Biochemist: The target is a flavodoxin-like domain-containing protein from leotiomyceta.

Target sequence: MPILIAYATSHGSTREIADRIASRLHANGLAVDCRPVDHVFSVENYSAVILGSAVHGSRWLLDAQKFLDVEAMGLQMKPTWAFSVGMAPTVRGSKWVRDRAVRRESQDIKETISRKVPKVRDHHLFAGKADGLAMSGPMRCLWSCMGGRFGDYRDWNEIDEWADVIAKELKLEGI

Starting minibinder: MYTYEVELDEEEARIRIVERDEEGKEYYYHVYFPLSEGLTNADLARHAREYIRNRVEQRSRREGRPLPYSISIRPV

Computed backbone of the complex, before any changes:
């Protein structure tokens, strides 16, 4: 049975991270099925699940929330990891303050997920893209005033390292 | 009509599917098989057709109507 990577994305940056994780697991010898959450009918036929979503207002996208609700029982029966893609890692300023904010948001999201799927093994918050076309005019102004910048802030080494840890765990479990 | 554009990569044992729904919205699937299986592009094409057929059948049952579709398959 393959590994499922299920994602919810608004503008593609989360899909690209999911695709990179899929490619990395595959490079580690694993069979992988990577698809949007609204195109997963059941987790039953997968050996493990990695569930990811873009974050707006410190919340997962609705499609990912619905998937988590519908599949909670099935996800409890399988090794499950979660990731988020958000803007907290991209905010200008003190690295120390930013890193603390990222850890807090990541932990808050993990706690929300854990209430529905207590056996979730890990949650990680990755930096995404600050795409001006995805923001309203006032939102773009606010983002800039807060020290935000437009651009691609994804750390592909961080993503690969996270995927490698997961692959190692899955291999030790005989998946 | 649903359309499926399939790209096969036997070097990576990968199927990439772009599904376009009736409203023109695109959905992307990546399916990776173990490299140790030594699957050829012919094997991958067979898997892709079966995968898409099963998906269309499931959706057809949920919507209660036949879903016409087309598949275009090419190697990398």

Structural biologist: Every structure and every effect on binding here is a computed prediction, not a measurement.

Biochemist: R59, in the binder's helix, only grazes target H39. Would ordering R59→L give me a better binder than I have now?

Structural biologist: No, an equivalent one is predicted, so the parent sequence stays. Leucine makes no consistent target contact, and there was probably little to lose.

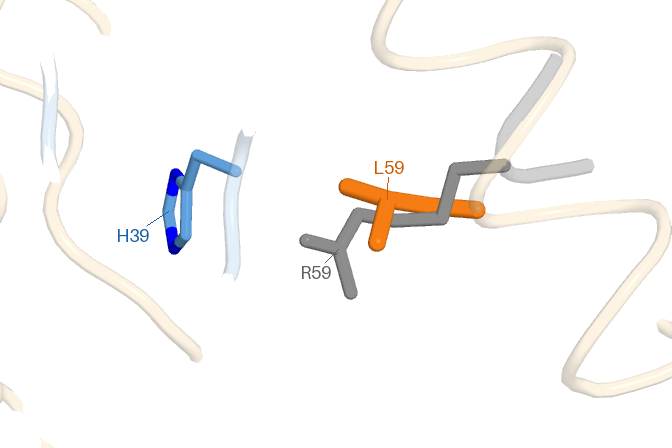
R59→L beside target H39, with the old side chain gray, the new one orange and target residues blue. Throughout, dashed lines are the polar contacts of just the one model drawn; the text counts only contacts that most of the models share.

Biochemist: V31, on the binder's third strand, lightly touches target V32 and D33. How would you characterise the effect of V31→I?

Structural biologist: Neutral: predicted binding is unaltered. Isoleucine brushes the same two residues, so its extra carbon seems to add nothing useful.

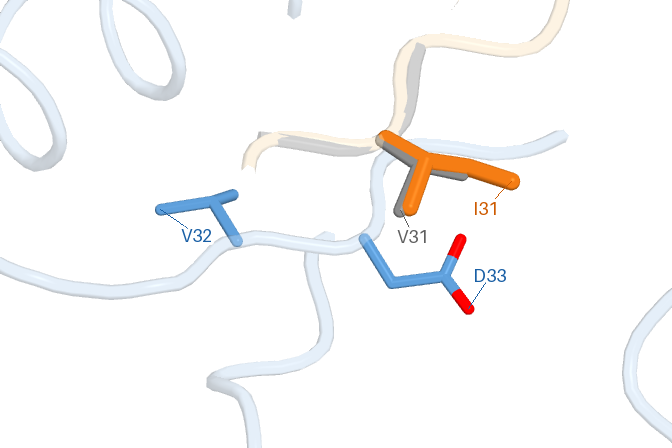
V31→I with target V32 and D33.

Biochemist: Binder loop residue E12 has a backbone hydrogen bond to target H26. Y29, on the third strand, lies against target R35, P36 and H39 and hydrogen-bonds to that histidine. Does E12→Y/Y29→G improve binding?

Structural biologist: No, it is predicted to bind worse, and it has no reliable placement on the target. Glycine removes a well-packed ring and may loosen the strand, but the two mutations come together, so neither can take the blame alone.

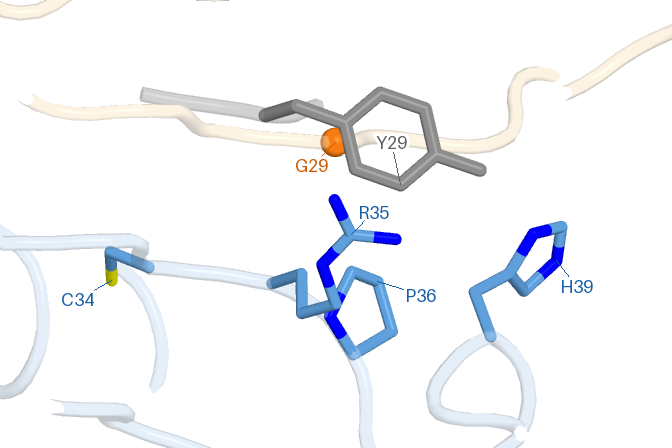
Y29→G, laid onto the parent's pose, with target C34, R35, P36 and H39.

Biochemist: Binder Y27, on the same strand, rests against target P36 and H39. Would the binder do better or worse after Y27→N?

Structural biologist: Worse, by the prediction, and its docking becomes uncertain. A small polar amide probably cannot replace the broad ring that covers the proline and histidine.

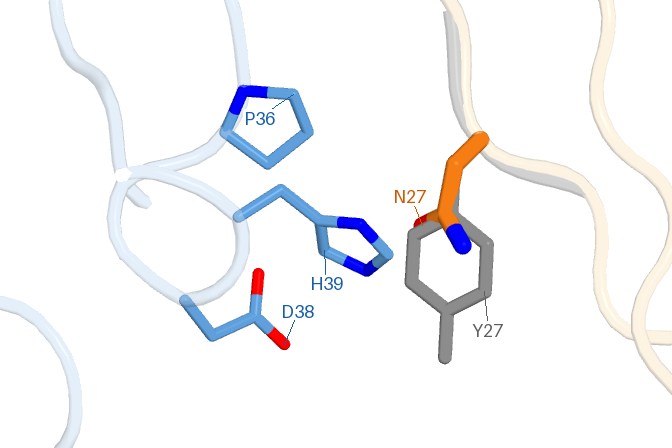
Y27→N, laid onto the parent's pose, with target P36, D38 and H39.

Biochemist: R62, in the binder's helix, leans on target F41. Where does R62→K stand relative to the parent sequence?

Structural biologist: Level with it in predicted binding. Lysine only skims F41, which suggests that close packing from this position matters little.

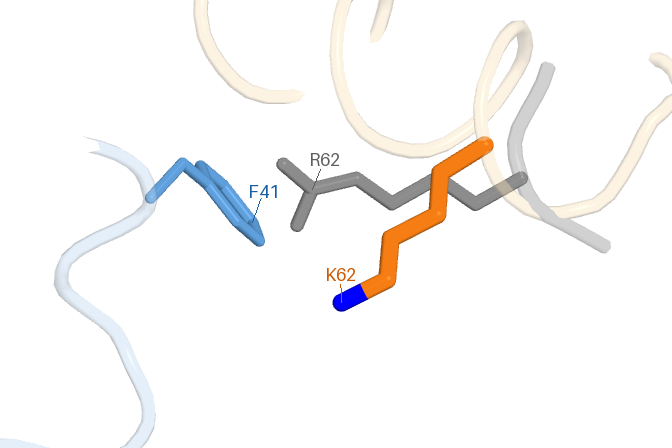
R62→K with target F41.

Biochemist: Would ordering R62→V, with a short branched side chain in place of that arginine against F41, give me a better binder?

Structural biologist: No, expect an equivalent one. Valine has no lasting target contact, and binder R55 also comes off F41. Both contacts appear dispensable in this parent.

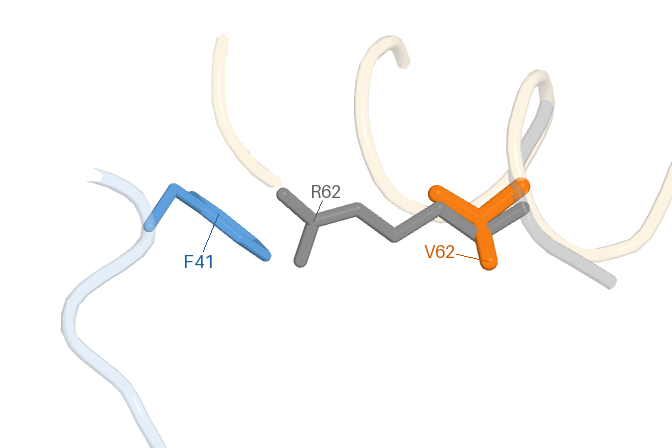
R62→V with target F41.

Biochemist: Back at binder Y27, whose ring lies over target P36 and H39, characterise the effect of Y27→L.

Structural biologist: Unfavourable: predicted binding suffers, and the variant cannot be placed on the target with any certainty. With asparagine also falling short, the site seems to need tyrosine's broad, flat ring, and hydrophobicity alone is probably not enough.

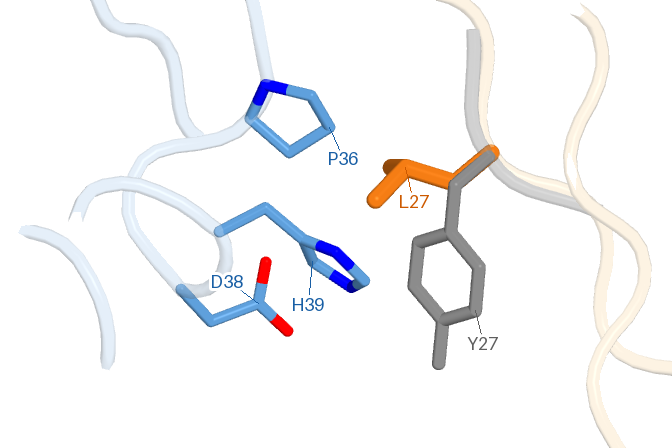
Y27→L, laid onto the parent's pose, with target P36, D38 and H39.

Biochemist: A13, on the binder's second strand, just reaches target H26. Does A13→T make it bind better?

Structural biologist: No, predicted binding stays about the same. Threonine hydrogen-bonds to H26, while binder R55 loses its packing against target F41. A new hydrogen bond may bring little when it replaces bonds to water.

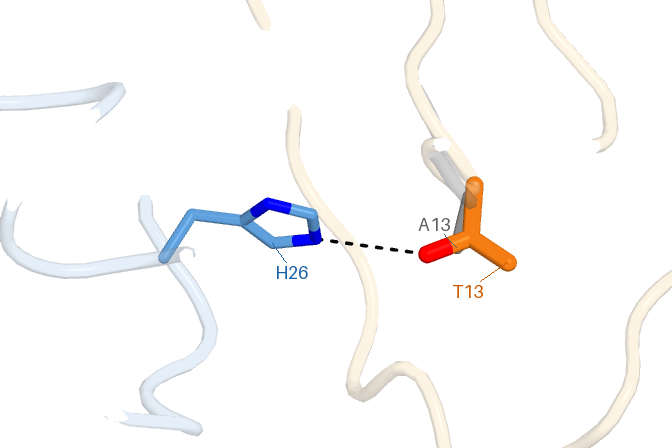
A13→T with target H26.

Biochemist: Would binding be better or worse after A13→H, a larger side chain at that same glancing contact?

Structural biologist: Neither, it is predicted to be similar. Histidine also only brushes target H26, and binder R55 again leaves target F41. Position 13 seems tolerant, and the starting design remains the parent sequence.

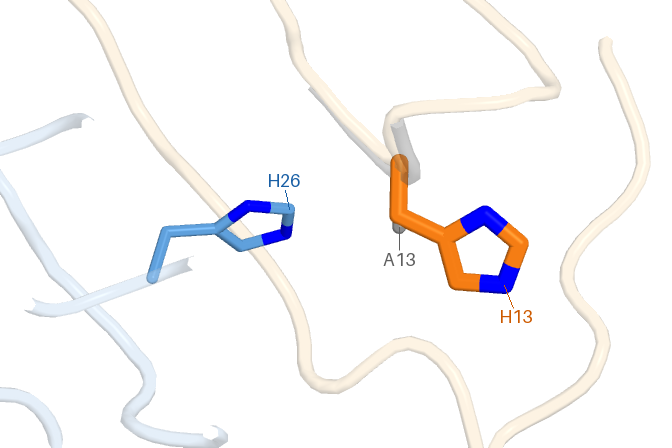
A13→H with target H26.

Biochemist: Binder Y32, on the third strand, sits against target A22, H26 and V32, and pairs backbone to backbone with that valine. Where does Y32→K stand against the parent sequence?

Structural biologist: Behind it in the prediction, with no dependable binding arrangement. The likely trouble is a charge placed on a largely nonpolar patch where the target's helix meets its strand.

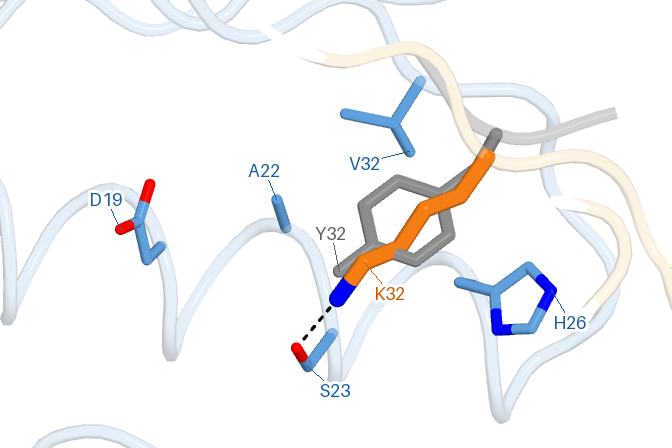
Y32→K with target D19, A22, S23, H26 and V32.

Biochemist: Binder Y28, also on the third strand, has a backbone hydrogen bond to target Y7 and lies along target R15. Would ordering Y28→L give me a better binder?

Structural biologist: No, a worse one is predicted, and its position on the target is unresolved. An aromatic face suits arginine's flat, charged group, and leucine presumably cannot substitute.

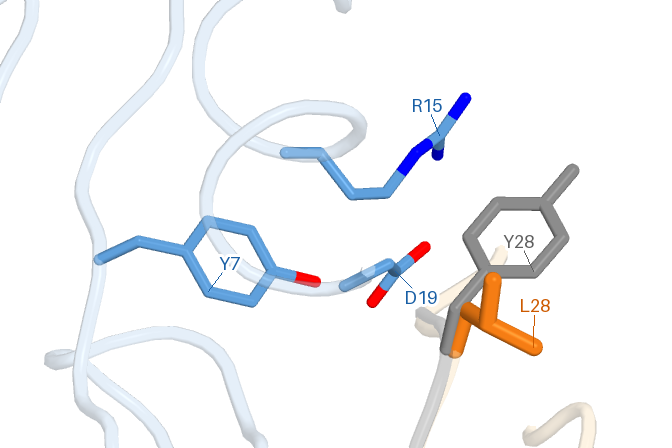
Y28→L with target Y7, R15 and D19.

Biochemist: Binder H30, midway along that strand, hydrogen-bonds to target D19 and pairs with the backbone of target C34. How would you characterise H30→T?

Structural biologist: Strongly favourable: predicted binding is far better, and this variant becomes the parent sequence. The C34 pairing persists, though this model lacks both the D19 bond and the backbone bond from binder F33 to target H26. The contacts don't explain the gain. Threonine's preference for strands may steady the pairing.

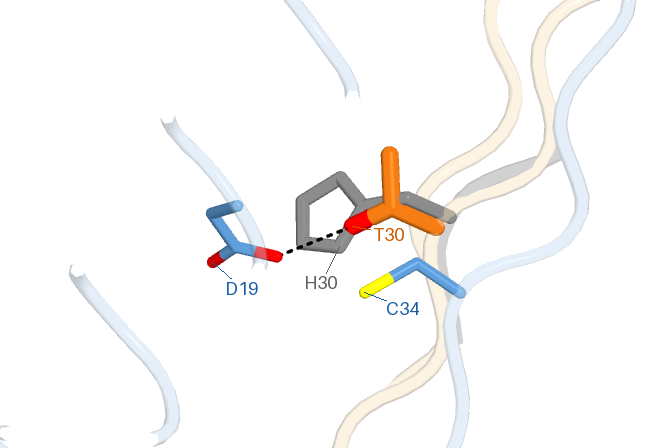
H30→T with target D19 and C34.

Biochemist: Binder Y32 now touches target A22, S23, H26 and V32, and binder L35, in the following loop, rests on H26. Does Y32→L/L35→Y make it bind better?

Structural biologist: Yes, predicted binding goes up, and both mutations carry forward. Leucine keeps the backbone pairing and all the packing except with S23, while the new tyrosine lies against H26 and hydrogen-bonds to it. Binder F33 regains its backbone bond to H26 as binder E12 loses its own. The pair may fit around that histidine better, but their contributions can't be separated.

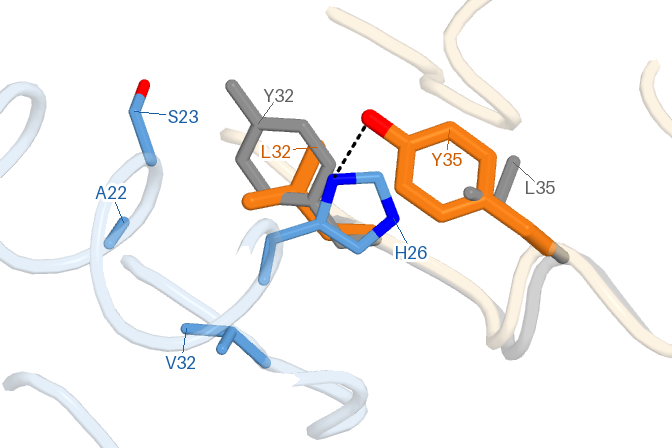
Y32→L/L35→Y with target A22, S23, H26 and V32.

Biochemist: Binder Y28 still contacts target Y7 and R15. Would binding be better or worse after Y28→V?

Structural biologist: Far worse, by the prediction. Valine keeps both contacts, and binder R55 merely shifts its hydrogen bond to the backbone of target H39, so the contacts explain little. Since leucine also falls short here, the ring itself probably matters.

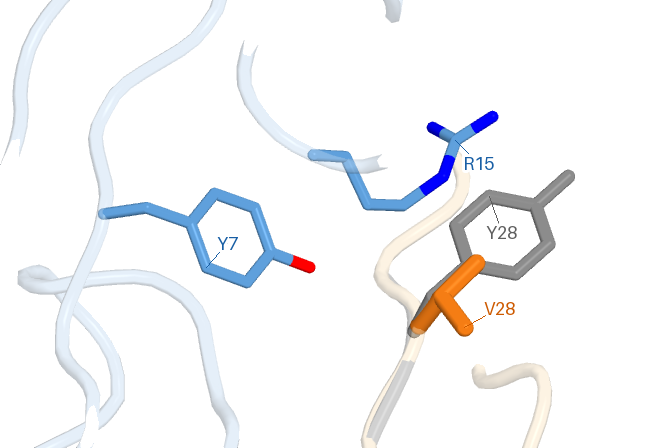
Y28→V with target Y7 and R15.

Biochemist: Binder L32 nestles against target A22, H26 and V32. Where does L32→Q stand relative to the parent sequence?

Structural biologist: Far behind in predicted binding, without any convincing docked arrangement. Glutamine is close to leucine in size but polar. Together with the lysine variant, that suggests this patch needs a hydrophobic partner.

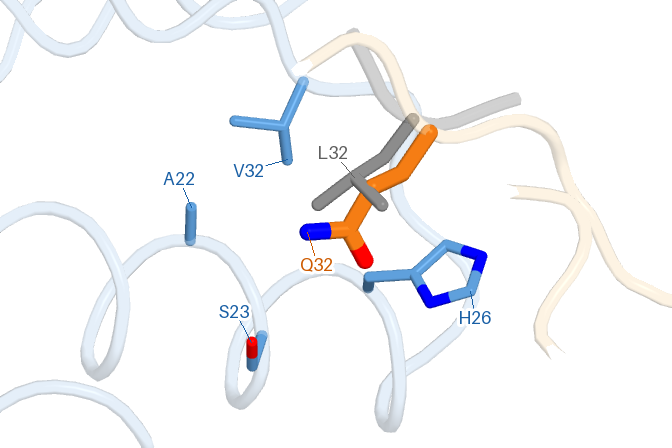
L32→Q with target A22, S23, H26 and V32.

Biochemist: Binder Y27 still covers target P36 and H39. Would ordering Y27→H give me a better binder?

Structural biologist: No, a far worse one is predicted. Histidine keeps the H39 contact but loses P36, so the smaller, more polar ring seems unable to span both.

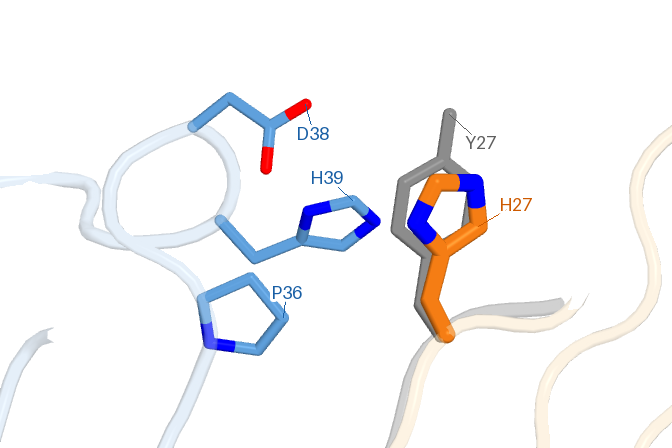
Y27→H with target P36, D38 and H39.

Biochemist: In the current parent, binder T30 hydrogen-bonds to target D19 as well as pairing with C34. Characterise the effect of T30→I.

Structural biologist: Unfavourable: predicted binding suffers. Isoleucine keeps the backbone pairing but only presses against D19. Both residues favour strands, so the difference is probably threonine's hydroxyl, a better neighbour for a carboxylate.

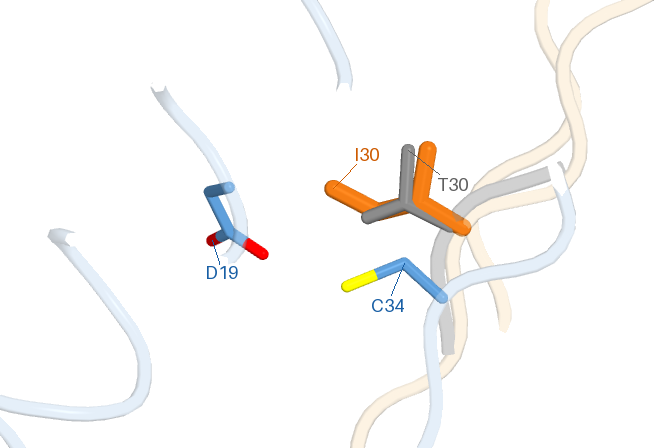
T30→I with target D19 and C34.

Biochemist: R55, in the binder's helix, touches and hydrogen-bonds to target H39, and sits close to target R35. Does R55→H make it bind better?

Structural biologist: Yes, predicted binding improves greatly, and the mutation is kept. Histidine hydrogen-bonds to R35 and fits against target H39 and F41. Binder R59 now meets F41 too, while binder Y51 loses its packing against R35. Exchanging repulsion between two arginines for a hydrogen bond is the likely benefit.

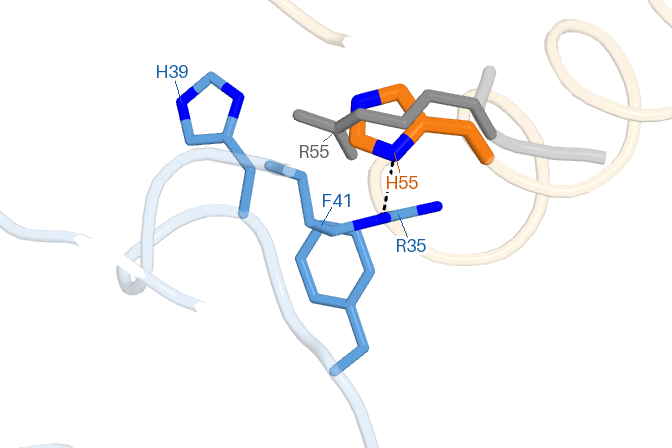
R55→H with target R35, H39 and F41.

Biochemist: Which design is best overall?

Structural biologist: The one carrying H30→T/Y32→L/L35→Y/R55→H, which is predicted to bind far better than the start, with a confidently modelled interface.

Final sequence: MYTYEVELDEEEARIRIVERDEEGKEYYYTVLFPYSEGLTNADLARHAREYIRNHVEQRSRREGRPLPYSISIRPV

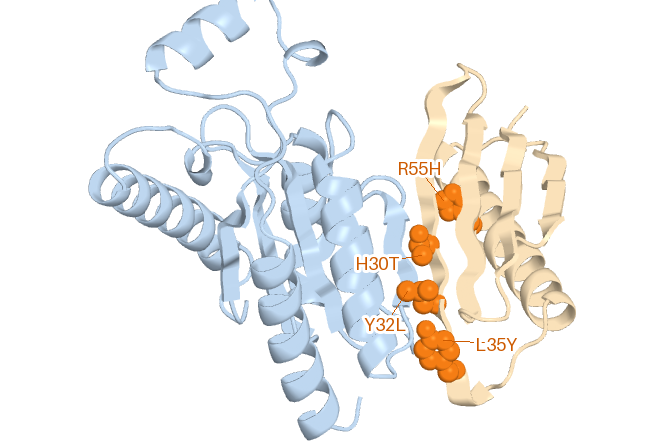
The whole final complex, with the target pale blue, the binder pale orange and side chains that differ from the start as orange spheres.

Biochemist: What does this target want from a binder?

Structural biologist: The predictions favour a strand that pairs with the backbone of target V32 and C34. On it, they favour tyrosine at 27 across target P36 and H39, tyrosine at 28 against target R15, and probably tyrosine at 29, which changes only in a double mutant. Binder position 30 does best with small, polar threonine beside target D19. Position 32 wants a hydrophobic side chain, with leucine there and tyrosine at 35 the preferred pair around target H26. In the binder's helix, histidine at 55 suits target R35, H39 and F41.

They disfavour smaller replacements for the tyrosines at 27 and 28, lysine or glutamine at 32, nonpolar isoleucine in place of threonine at 30, and a positive charge next to target R35. The mutations at binder positions 13, 31, 59 and 62 make little predicted difference.